Biochemist: The target is a plasmid stabilization protein from Flavobacteriales.

Target sequence: MKVIYSKNALITLHEIIEFLEYRWTEKEIQNLNNDLEKLIESLRDKIISYPKIDSKANLRFAFIGKKQIKVFFETHNDSVEILLFWANKKDPKHLKFLLNLK

Starting minibinder sequence: MEKINDPKEKARLMIKQIRRAKRKGASKEIINFLISVLKNIIESFDKEEFNDLKDELEEFVEDFDFDSEEEKEEFKKFLEEKLKELQ

Here is the predicted structure of the unmutated complex.
Amino acid sequence: MKVIYSKNALITLHEIIEFLEYRWTEKEIQNLNNDLEKLIESLRDKIISYPKIDSKANLRFAFIGKKQIKVFFETHNDSVEILLFWANKKDPKHLKFLLNLK
Amino acid sequence: MEKINDPKEKARLMIKQIRRAKRKGASKEIINFLISVLKNIIESFDKEEFNDLKDELEEFVEDFDFDSEEEKEEFKKFLEEKLKELQ
């Protein structure tokens, strides 16, 4: 299964990394990287055990970084698209907008 | 209209972010994390996508200030393995 990053995923990831650079230890950043790599491998192996979001059947999320960061992704027959990285304390209305949810 | 599904443009964006982070003095762990994401993007490439970006990737390998020669060689090996996979 092919795993694809959306442009918004790369932008939001960059924003989170800039925030974490001065707030997390080297070990915590290393563990975050390991968490993401494990998620990507799970998605490639078609292991889809992550929670669904109510308003879209194909939209799911996973936690990384001690459950402080959600990774939103959309499943398709031949691919999974990572849509967004999101820190839990951010505005839920903005999150709904970025995911095109009502 | 923005081309959301152009993997080459996503790889170019990621290379730009890696270079910016390096110029700003980002830690080794931050740089490694960003390079890991770049590798994940490249792993999704088909043969035409990889060939189209090959010169830019080779330029990145040669001119980027990797933290060590071991890290530079690891990235080169990754690209060589991807090329073999696509043949």

Structural biologist: Every structure and binding outcome here is a computed prediction, not a measurement.

Biochemist: The first round changes binder methionine 14 to alanine. Would the variant bind more weakly than the parent sequence, or more strongly?

Structural biologist: More strongly, the prediction says. Met14, in the first helix, only grazes target Leu10, and Ala14 makes no lasting contact. Elsewhere, binder Asn40 gains contact with target Ile40. Removing a long, little-used side chain may let the helices settle better. This becomes the parent sequence.

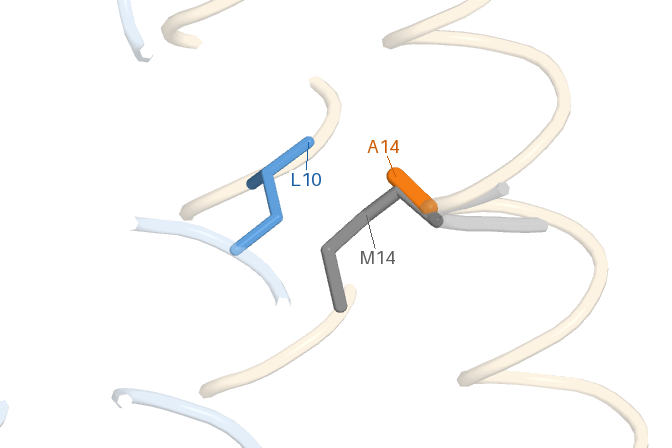
Methionine 14 to alanine beside target Leu10, with the old side chain gray, the new one orange and target residues blue. Here and below, any dashes link polar atoms that lie close in one sampled model; the text counts only contacts that most of the models share.

Biochemist: Does changing leucine 13 to phenylalanine, together with valine 37 to leucine, improve binding?

Structural biologist: No, predicted binding is far worse. Binder Leu13 rests on target Leu10, and binder Val37 on target Tyr5 and Leu13. With both enlarged, the binder has no reliable placement. Crowding of a snug hydrophobic patch is plausible, but neither edit can be blamed alone. Both are dropped.

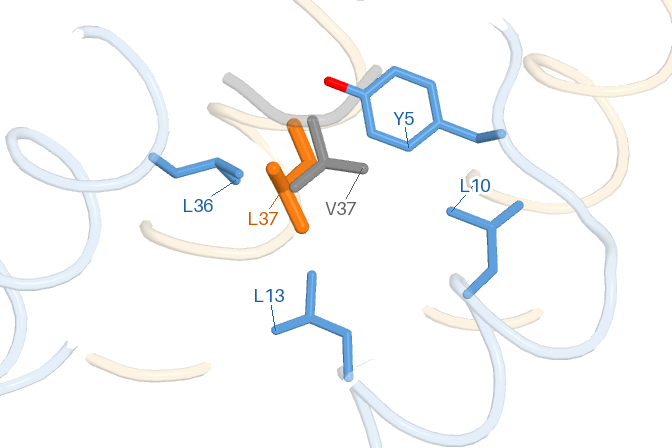
Valine 37 to leucine, with target Tyr5, Leu10, Leu13 and Leu36.

Biochemist: Is glutamate 29 to aspartate favourable or unfavourable for binding?

Structural biologist: Unfavourable, as modelled. Glu29, in the second helix, lies against target Glu26, Ile29 and Gln30. Asp29 keeps the latter two and hydrogen-bonds to Gln30, but its negative charge sits close to target Glu26, and the binder shifts. Repulsion may outweigh the new bond. Glu29 stays.

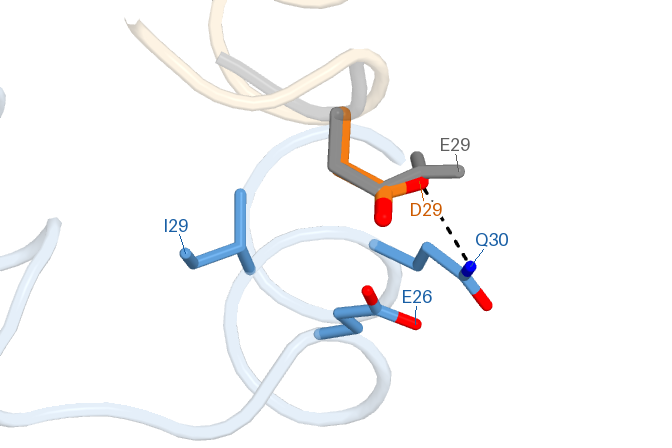
Glutamate 29 to aspartate, with target Glu26, Ile29 and Gln30.

Biochemist: Does glutamine 17 to alanine sacrifice binding strength?

Structural biologist: Yes, a great deal of predicted strength is lost. Gln17 reaches from the first helix to hydrogen-bond with the backbone of target Leu10 and lean on target His14. With alanine, no convincing complex emerges, probably because a methyl group offers neither the reach nor the polar tip. Gln17 is retained.

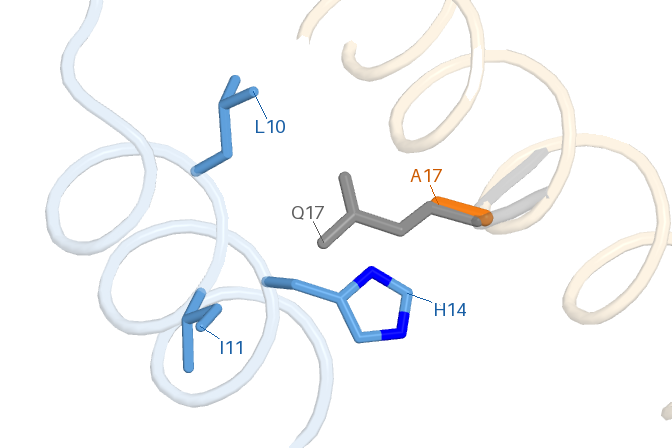
Glutamine 17 to alanine, overlaid on the parent's pose, with target Leu10, Ile11 and His14.

Biochemist: How would glutamate 43 to glutamine change the interaction?

Structural biologist: It likely wouldn't, going by the prediction. Either side chain lies against target Arg44 from the second helix, suggesting that the negative charge adds little here. The parent sequence is unchanged.

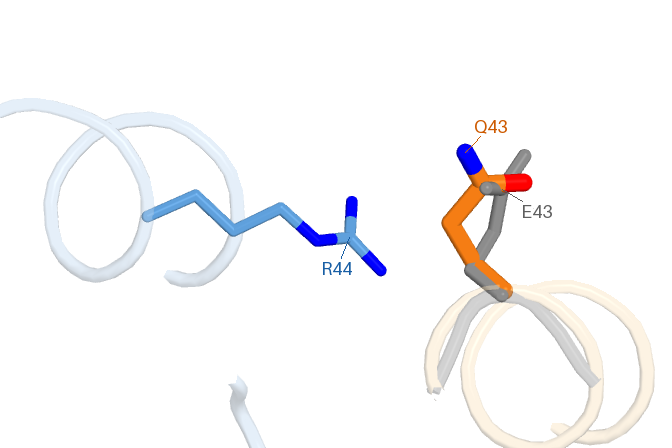
Glutamate 43 to glutamine, with target Arg44.

Biochemist: Would the lysine 10 to histidine variant bind more weakly or more strongly?

Structural biologist: More weakly, as computed. Lys10, in the first helix, hydrogen-bonds to the backbone of target Tyr5 and lies along Tyr5, Ser6 and Leu10. His10 keeps the bond but trades close packing with target Tyr5 for Lys7, while binder Leu34 picks up target Ile17. The ring may fit this surface less well than lysine's aliphatic stem. The edit is discarded.

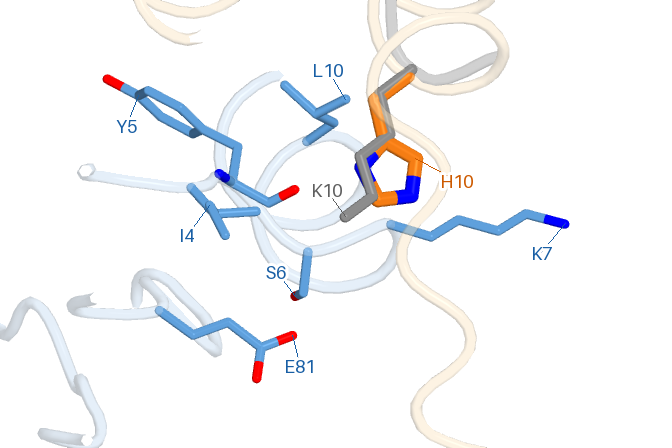
Lysine 10 to histidine, with target Tyr5, Ser6, Lys7 and Leu10.

Biochemist: Does phenylalanine 33 to alanine improve binding?

Structural biologist: No, it makes predicted binding much worse. Phe33 projects from the second helix into a pocket formed by target Leu13, Ile17, Leu32, Asn33 and Leu36. The alanine variant cannot be placed with confidence, presumably because emptying this largely hydrophobic pocket removes an anchor. Phe33 stays.

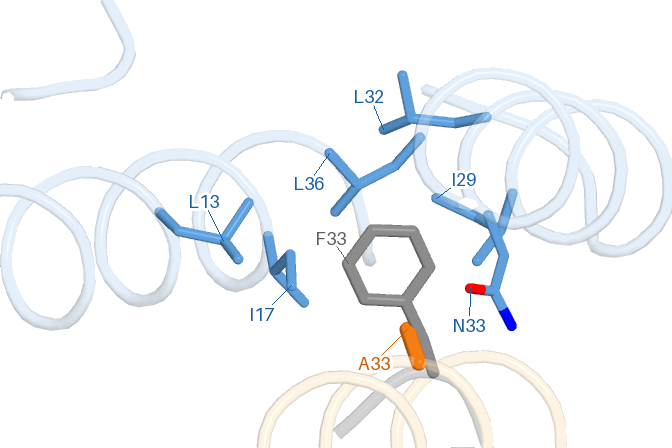
Phenylalanine 33 to alanine, overlaid on the parent's pose, with target Leu13, Ile17, Leu32, Asn33 and Leu36.

Biochemist: This round pairs alanine 26 to histidine with serine 44 to glutamine. Favourable or unfavourable?

Structural biologist: Strongly unfavourable in the prediction. Ala26, in a loop, only brushes target Glu21, whereas His26 presses against target Ile17 and Glu21. Gln44 still touches target Lys2 but loses the backbone hydrogen bond Ser44 makes to it. Binder Leu34 gains target Ile17, binder Asn40 moves from target Ile40 to Tyr5, and binder Ile41 loses that tyrosine. The rearrangement may spoil the fit, though the edits' shares cannot be separated. Neither is kept.

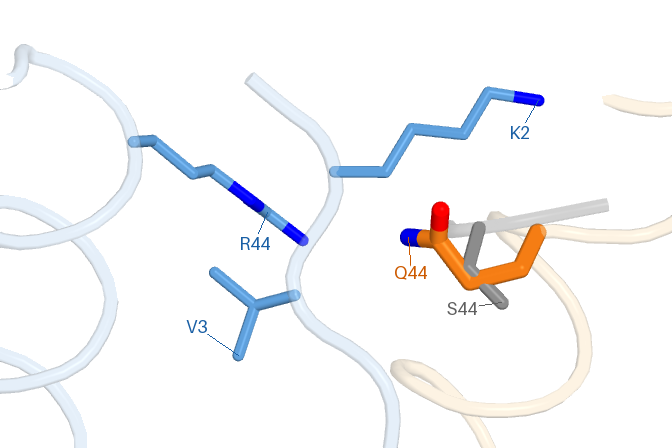
Serine 44 to glutamine, with target Lys2, Val3 and Arg44.

Biochemist: Does glutamate 74 to lysine sacrifice binding strength?

Structural biologist: No, predicted strength is preserved. This position is in the fourth helix, and neither residue has a lasting target contact, which probably explains why reversing the charge matters so little. The parent sequence stands.

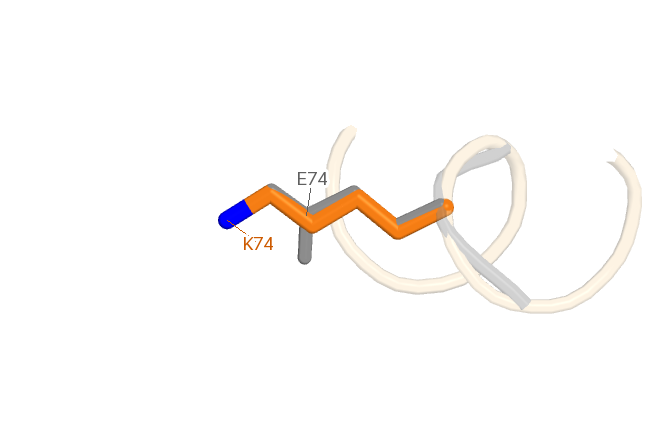
Glutamate 74 to lysine, with no target residue close enough to draw.

Biochemist: How would alanine 26 to valine change the interaction?

Structural biologist: It is expected to weaken it greatly. Valine, like alanine, only skims target Glu21. Binder Phe33 loses target Ile17 while binder Leu34 gains it, binder Asn40 meets target Tyr5, and binder Glu43 forms a salt bridge with target Arg44. The local contacts don't explain so large a loss; perhaps a bulkier loop residue disturbs how the second helix sits. Ala26 stays.

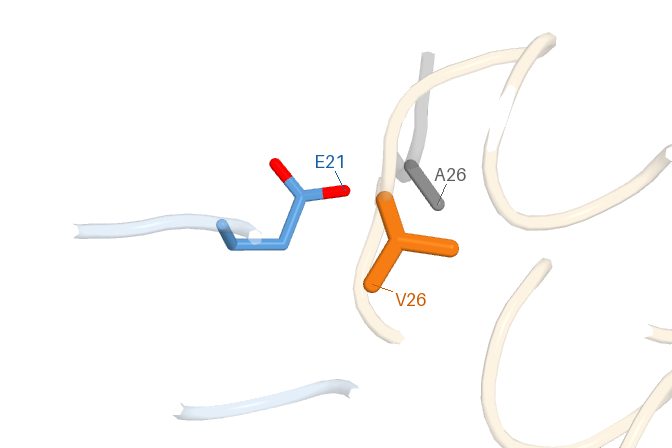
Alanine 26 to valine, with target Glu21.

Biochemist: With lysine 10 to isoleucine and isoleucine 30 to serine, would binding be weaker or stronger?

Structural biologist: Stronger, by the prediction. Ile10 gives up lysine's hydrogen bond but covers target Tyr5, Ser6 and Leu10, plus Lys7. In the second helix, Ser30 exchanges isoleucine's packing against target Ile17, Glu21 and Ile29 for a hydrogen bond to Glu21. Binder Ser27 also bonds to that glutamate, and binder Asn5 now touches target Ser6 and bonds to target Glu81.

An aliphatic group at one site and a hydroxyl facing a carboxylate at the other both make chemical sense, but the credit belongs to the pair. Both join Ala14 in the parent sequence.

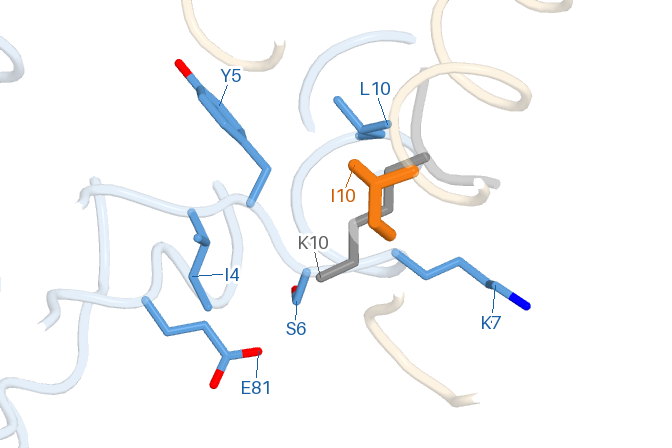
Lysine 10 to isoleucine, with target Tyr5, Ser6, Lys7, Leu10 and Glu81.

Biochemist: Does isoleucine 42 to valine improve binding?

Structural biologist: No, it's predicted to be roughly neutral. Although this position is in the second helix, neither side chain steadily engages the target. The edit isn't carried forward.

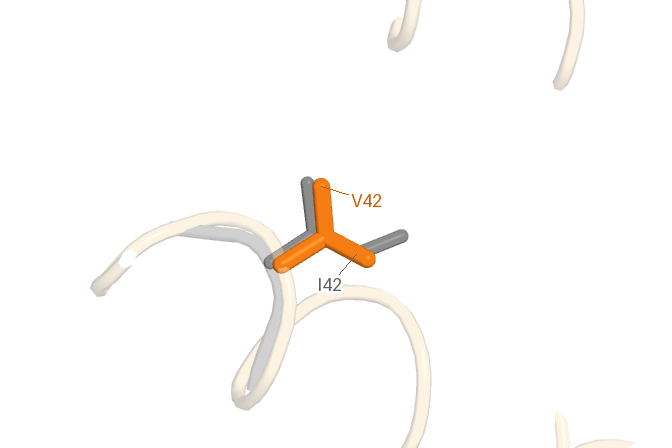
Isoleucine 42 to valine, with no target residue near enough to show.

Biochemist: Is isoleucine 4 to glutamate, combined with phenylalanine 33 to methionine, favourable or unfavourable?

Structural biologist: Neither; the prediction looks neutral. Loop position 4 has no stable target contact either way. Met33 loses target Leu13 but keeps Ile17, Leu32, Asn33 and Leu36, and binder Glu43 comes against target Arg44. Methionine seems to fill enough of the pocket, though the edits could offset each other. Neither is adopted.

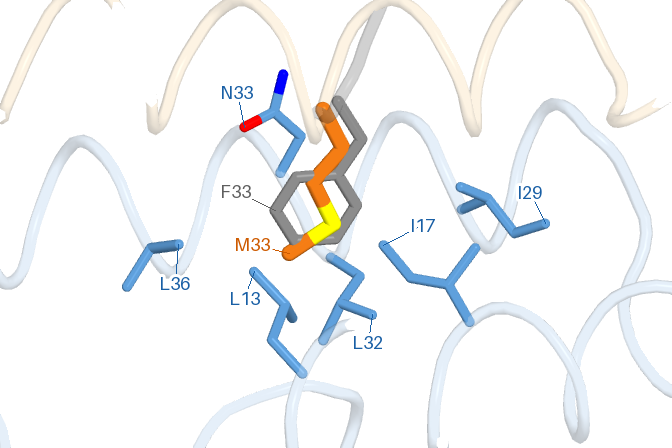
Phenylalanine 33 to methionine, with target Leu13, Ile17, Leu32, Asn33 and Leu36.

Biochemist: Does phenylalanine 33 to methionine alone sacrifice binding strength?

Structural biologist: No, computed strength is preserved, with the same contact changes as in the previous round. So methionine needs no help from binder Glu4, and a flexible hydrophobic chain can apparently stand in for the ring. With no clear gain, Phe33 remains.

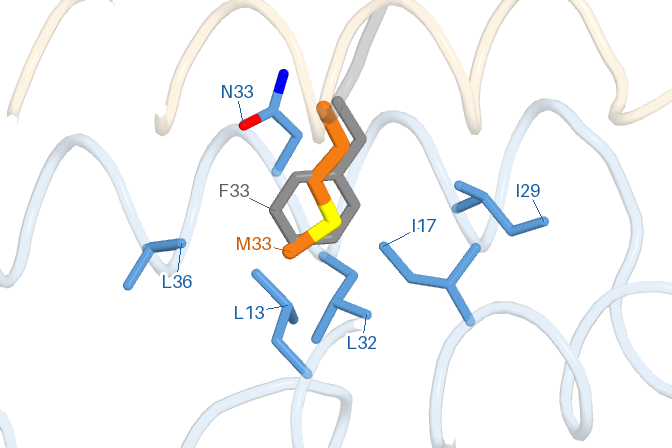
Phenylalanine 33 to methionine, among target Leu13, Ile17, Ile29, Leu32, Asn33 and Leu36.

Biochemist: How would phenylalanine 33 to methionine plus phenylalanine 75 to leucine change the interaction?

Structural biologist: No real change is expected. Met33 again holds the pocket apart from target Leu13, and position 75, in the fourth helix, makes no persistent target contact before or after. The parent sequence keeps both phenylalanines.

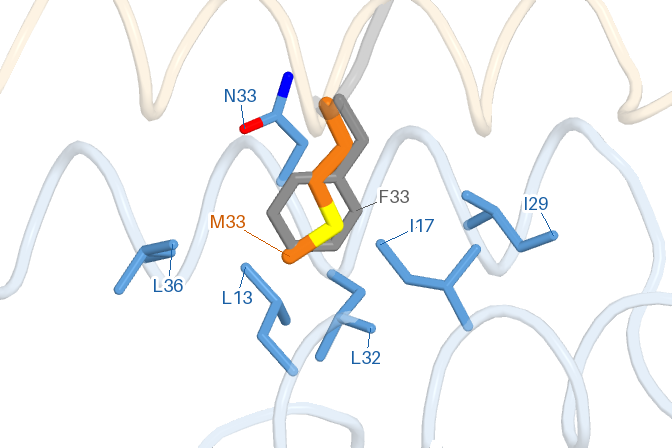
Phenylalanine 33 to methionine, beside target Leu13, Ile17, Leu32 and Leu36.

Biochemist: Would the arginine 20 to tyrosine variant bind more weakly or more strongly?

Structural biologist: Probably neither; the predictions are roughly equal. From the first helix, both residues merely graze target His14 and Glu18, so neither charge nor ring seems to contribute much. Binder Glu43 gains contact with target Arg44, without evident benefit. Arg20 stays.

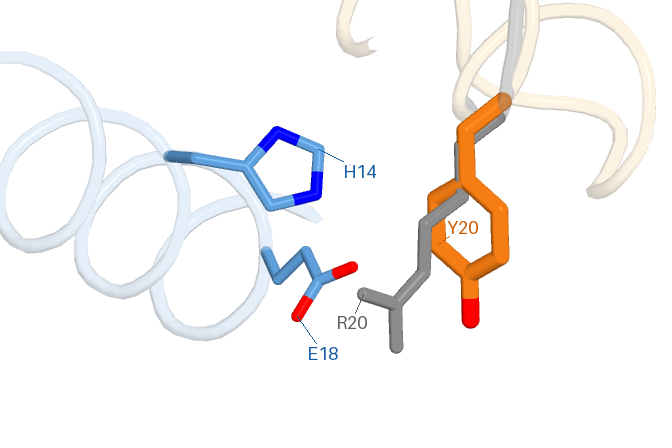
Arginine 20 to tyrosine, with target His14 and Glu18.

Biochemist: Does glutamine 17 to glutamate improve binding?

Structural biologist: No, it's roughly neutral as modelled. Glu17 loses glutamine's contacts with target Leu10, including the backbone bond, but stays against target His14 and hydrogen-bonds to it. Binder Ala14 now meets target Leu10, and binder Leu34 meets target His14. Set beside the alanine result, this suggests that length and polarity matter more than one particular bond. The parent sequence keeps Gln17.

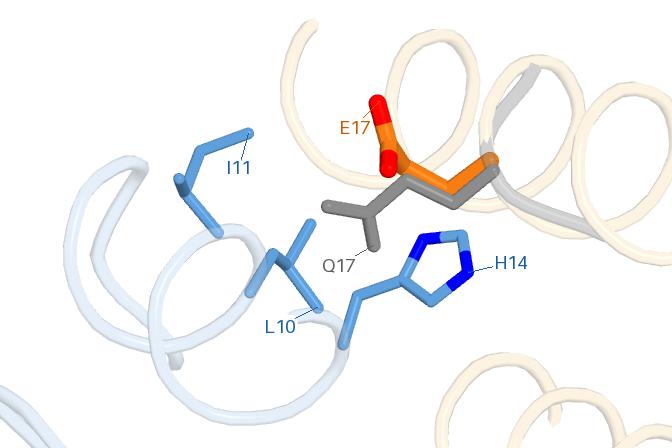
Glutamine 17 to glutamate, with target Leu10, Ile11 and His14.

Biochemist: Is isoleucine 35 to leucine with serine 44 to alanine favourable or unfavourable?

Structural biologist: Neither, in the prediction. Both lie in the second helix, where position 35 has no regular target contact with either residue. Ala44 touches target Lys2 as Ser44 does, so the hydroxyl appears dispensable. Binder Asn5 slips off target Ser6 at little apparent cost. Neither edit is retained.

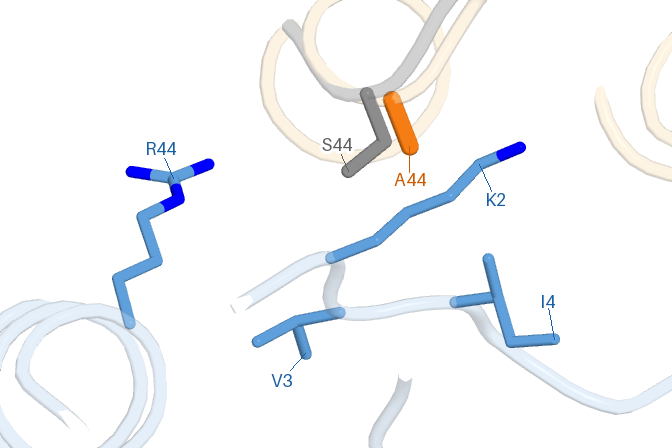
Serine 44 to alanine, with target Lys2, Val3, Ile4 and Arg44.

Biochemist: Does phenylalanine 33 to arginine sacrifice binding strength?

Structural biologist: Yes, predicted strength falls sharply. Arg33 still touches target Asn33 and Leu36, bonds to the Asn33 backbone and forms a salt bridge with target Glu37, but it abandons target Leu13, Ile17 and Leu32. Binder Arg20, Glu29 and Asn40 gain contacts with target His14, Asn33 and Arg44, respectively, while binder Ser27 and Glu29 lose target Glu26 and Ile29. New polar bonds apparently cannot repay leaving the hydrophobic pocket unfilled. The edit is dropped.

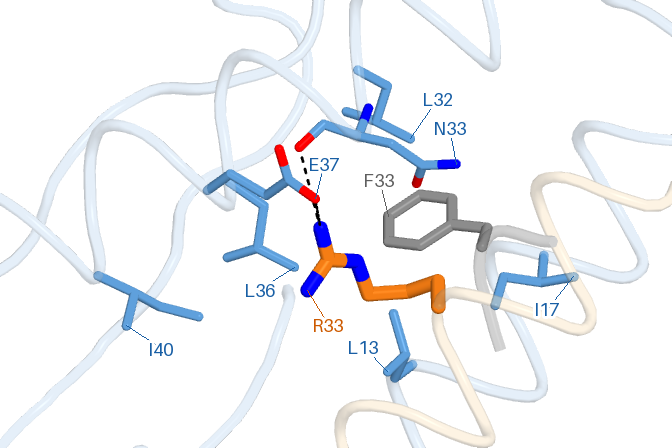
Phenylalanine 33 to arginine, with target Leu13, Ile17, Leu32, Asn33, Leu36 and Glu37.

Biochemist: Which design is best overall?

Structural biologist: The one carrying methionine 14 to alanine, lysine 10 to isoleucine and isoleucine 30 to serine. It is predicted to bind far better than the start, with a confidently modelled interface.

Its sequence is: MEKINDPKEIARLAIKQIRRAKRKGASKESINFLISVLKNIIESFDKEEFNDLKDELEEFVEDFDFDSEEEKEEFKKFLEEKLKELQ

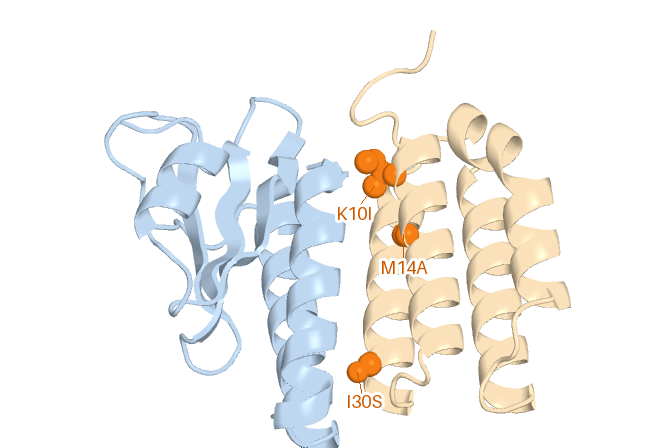
The whole final complex, with the target pale blue, the binder pale orange and side chains that differ from the start as orange spheres.

Biochemist: What does this target want from a binder?

Structural biologist: The predictions favour a large hydrophobic residue at binder position 33, phenylalanine or methionine, in the pocket around target Ile17, Leu32 and Leu36. At binder position 17 they favour glutamine or glutamate, long and polar enough to engage target His14. They also favour, as a pair, aliphatic Ile10 against target Tyr5 and Leu10 and small, polar Ser30 bonding to target Glu21. Alanine is the preferred residue of those tried at binder positions 14 and 26.

They argue against alanine or arginine at binder position 33, trimming position 17 to alanine, histidine at 10, added bulk at 26, and enlarging the binder's hydrophobic Leu13 and Val37 together. At binder position 29 they favour glutamate over aspartate, whose charge ends up close to target Glu26. Extra hydrogen bonds and salt bridges appear to be a poor trade when they bring like charges together or cost the binder its hydrophobic anchor.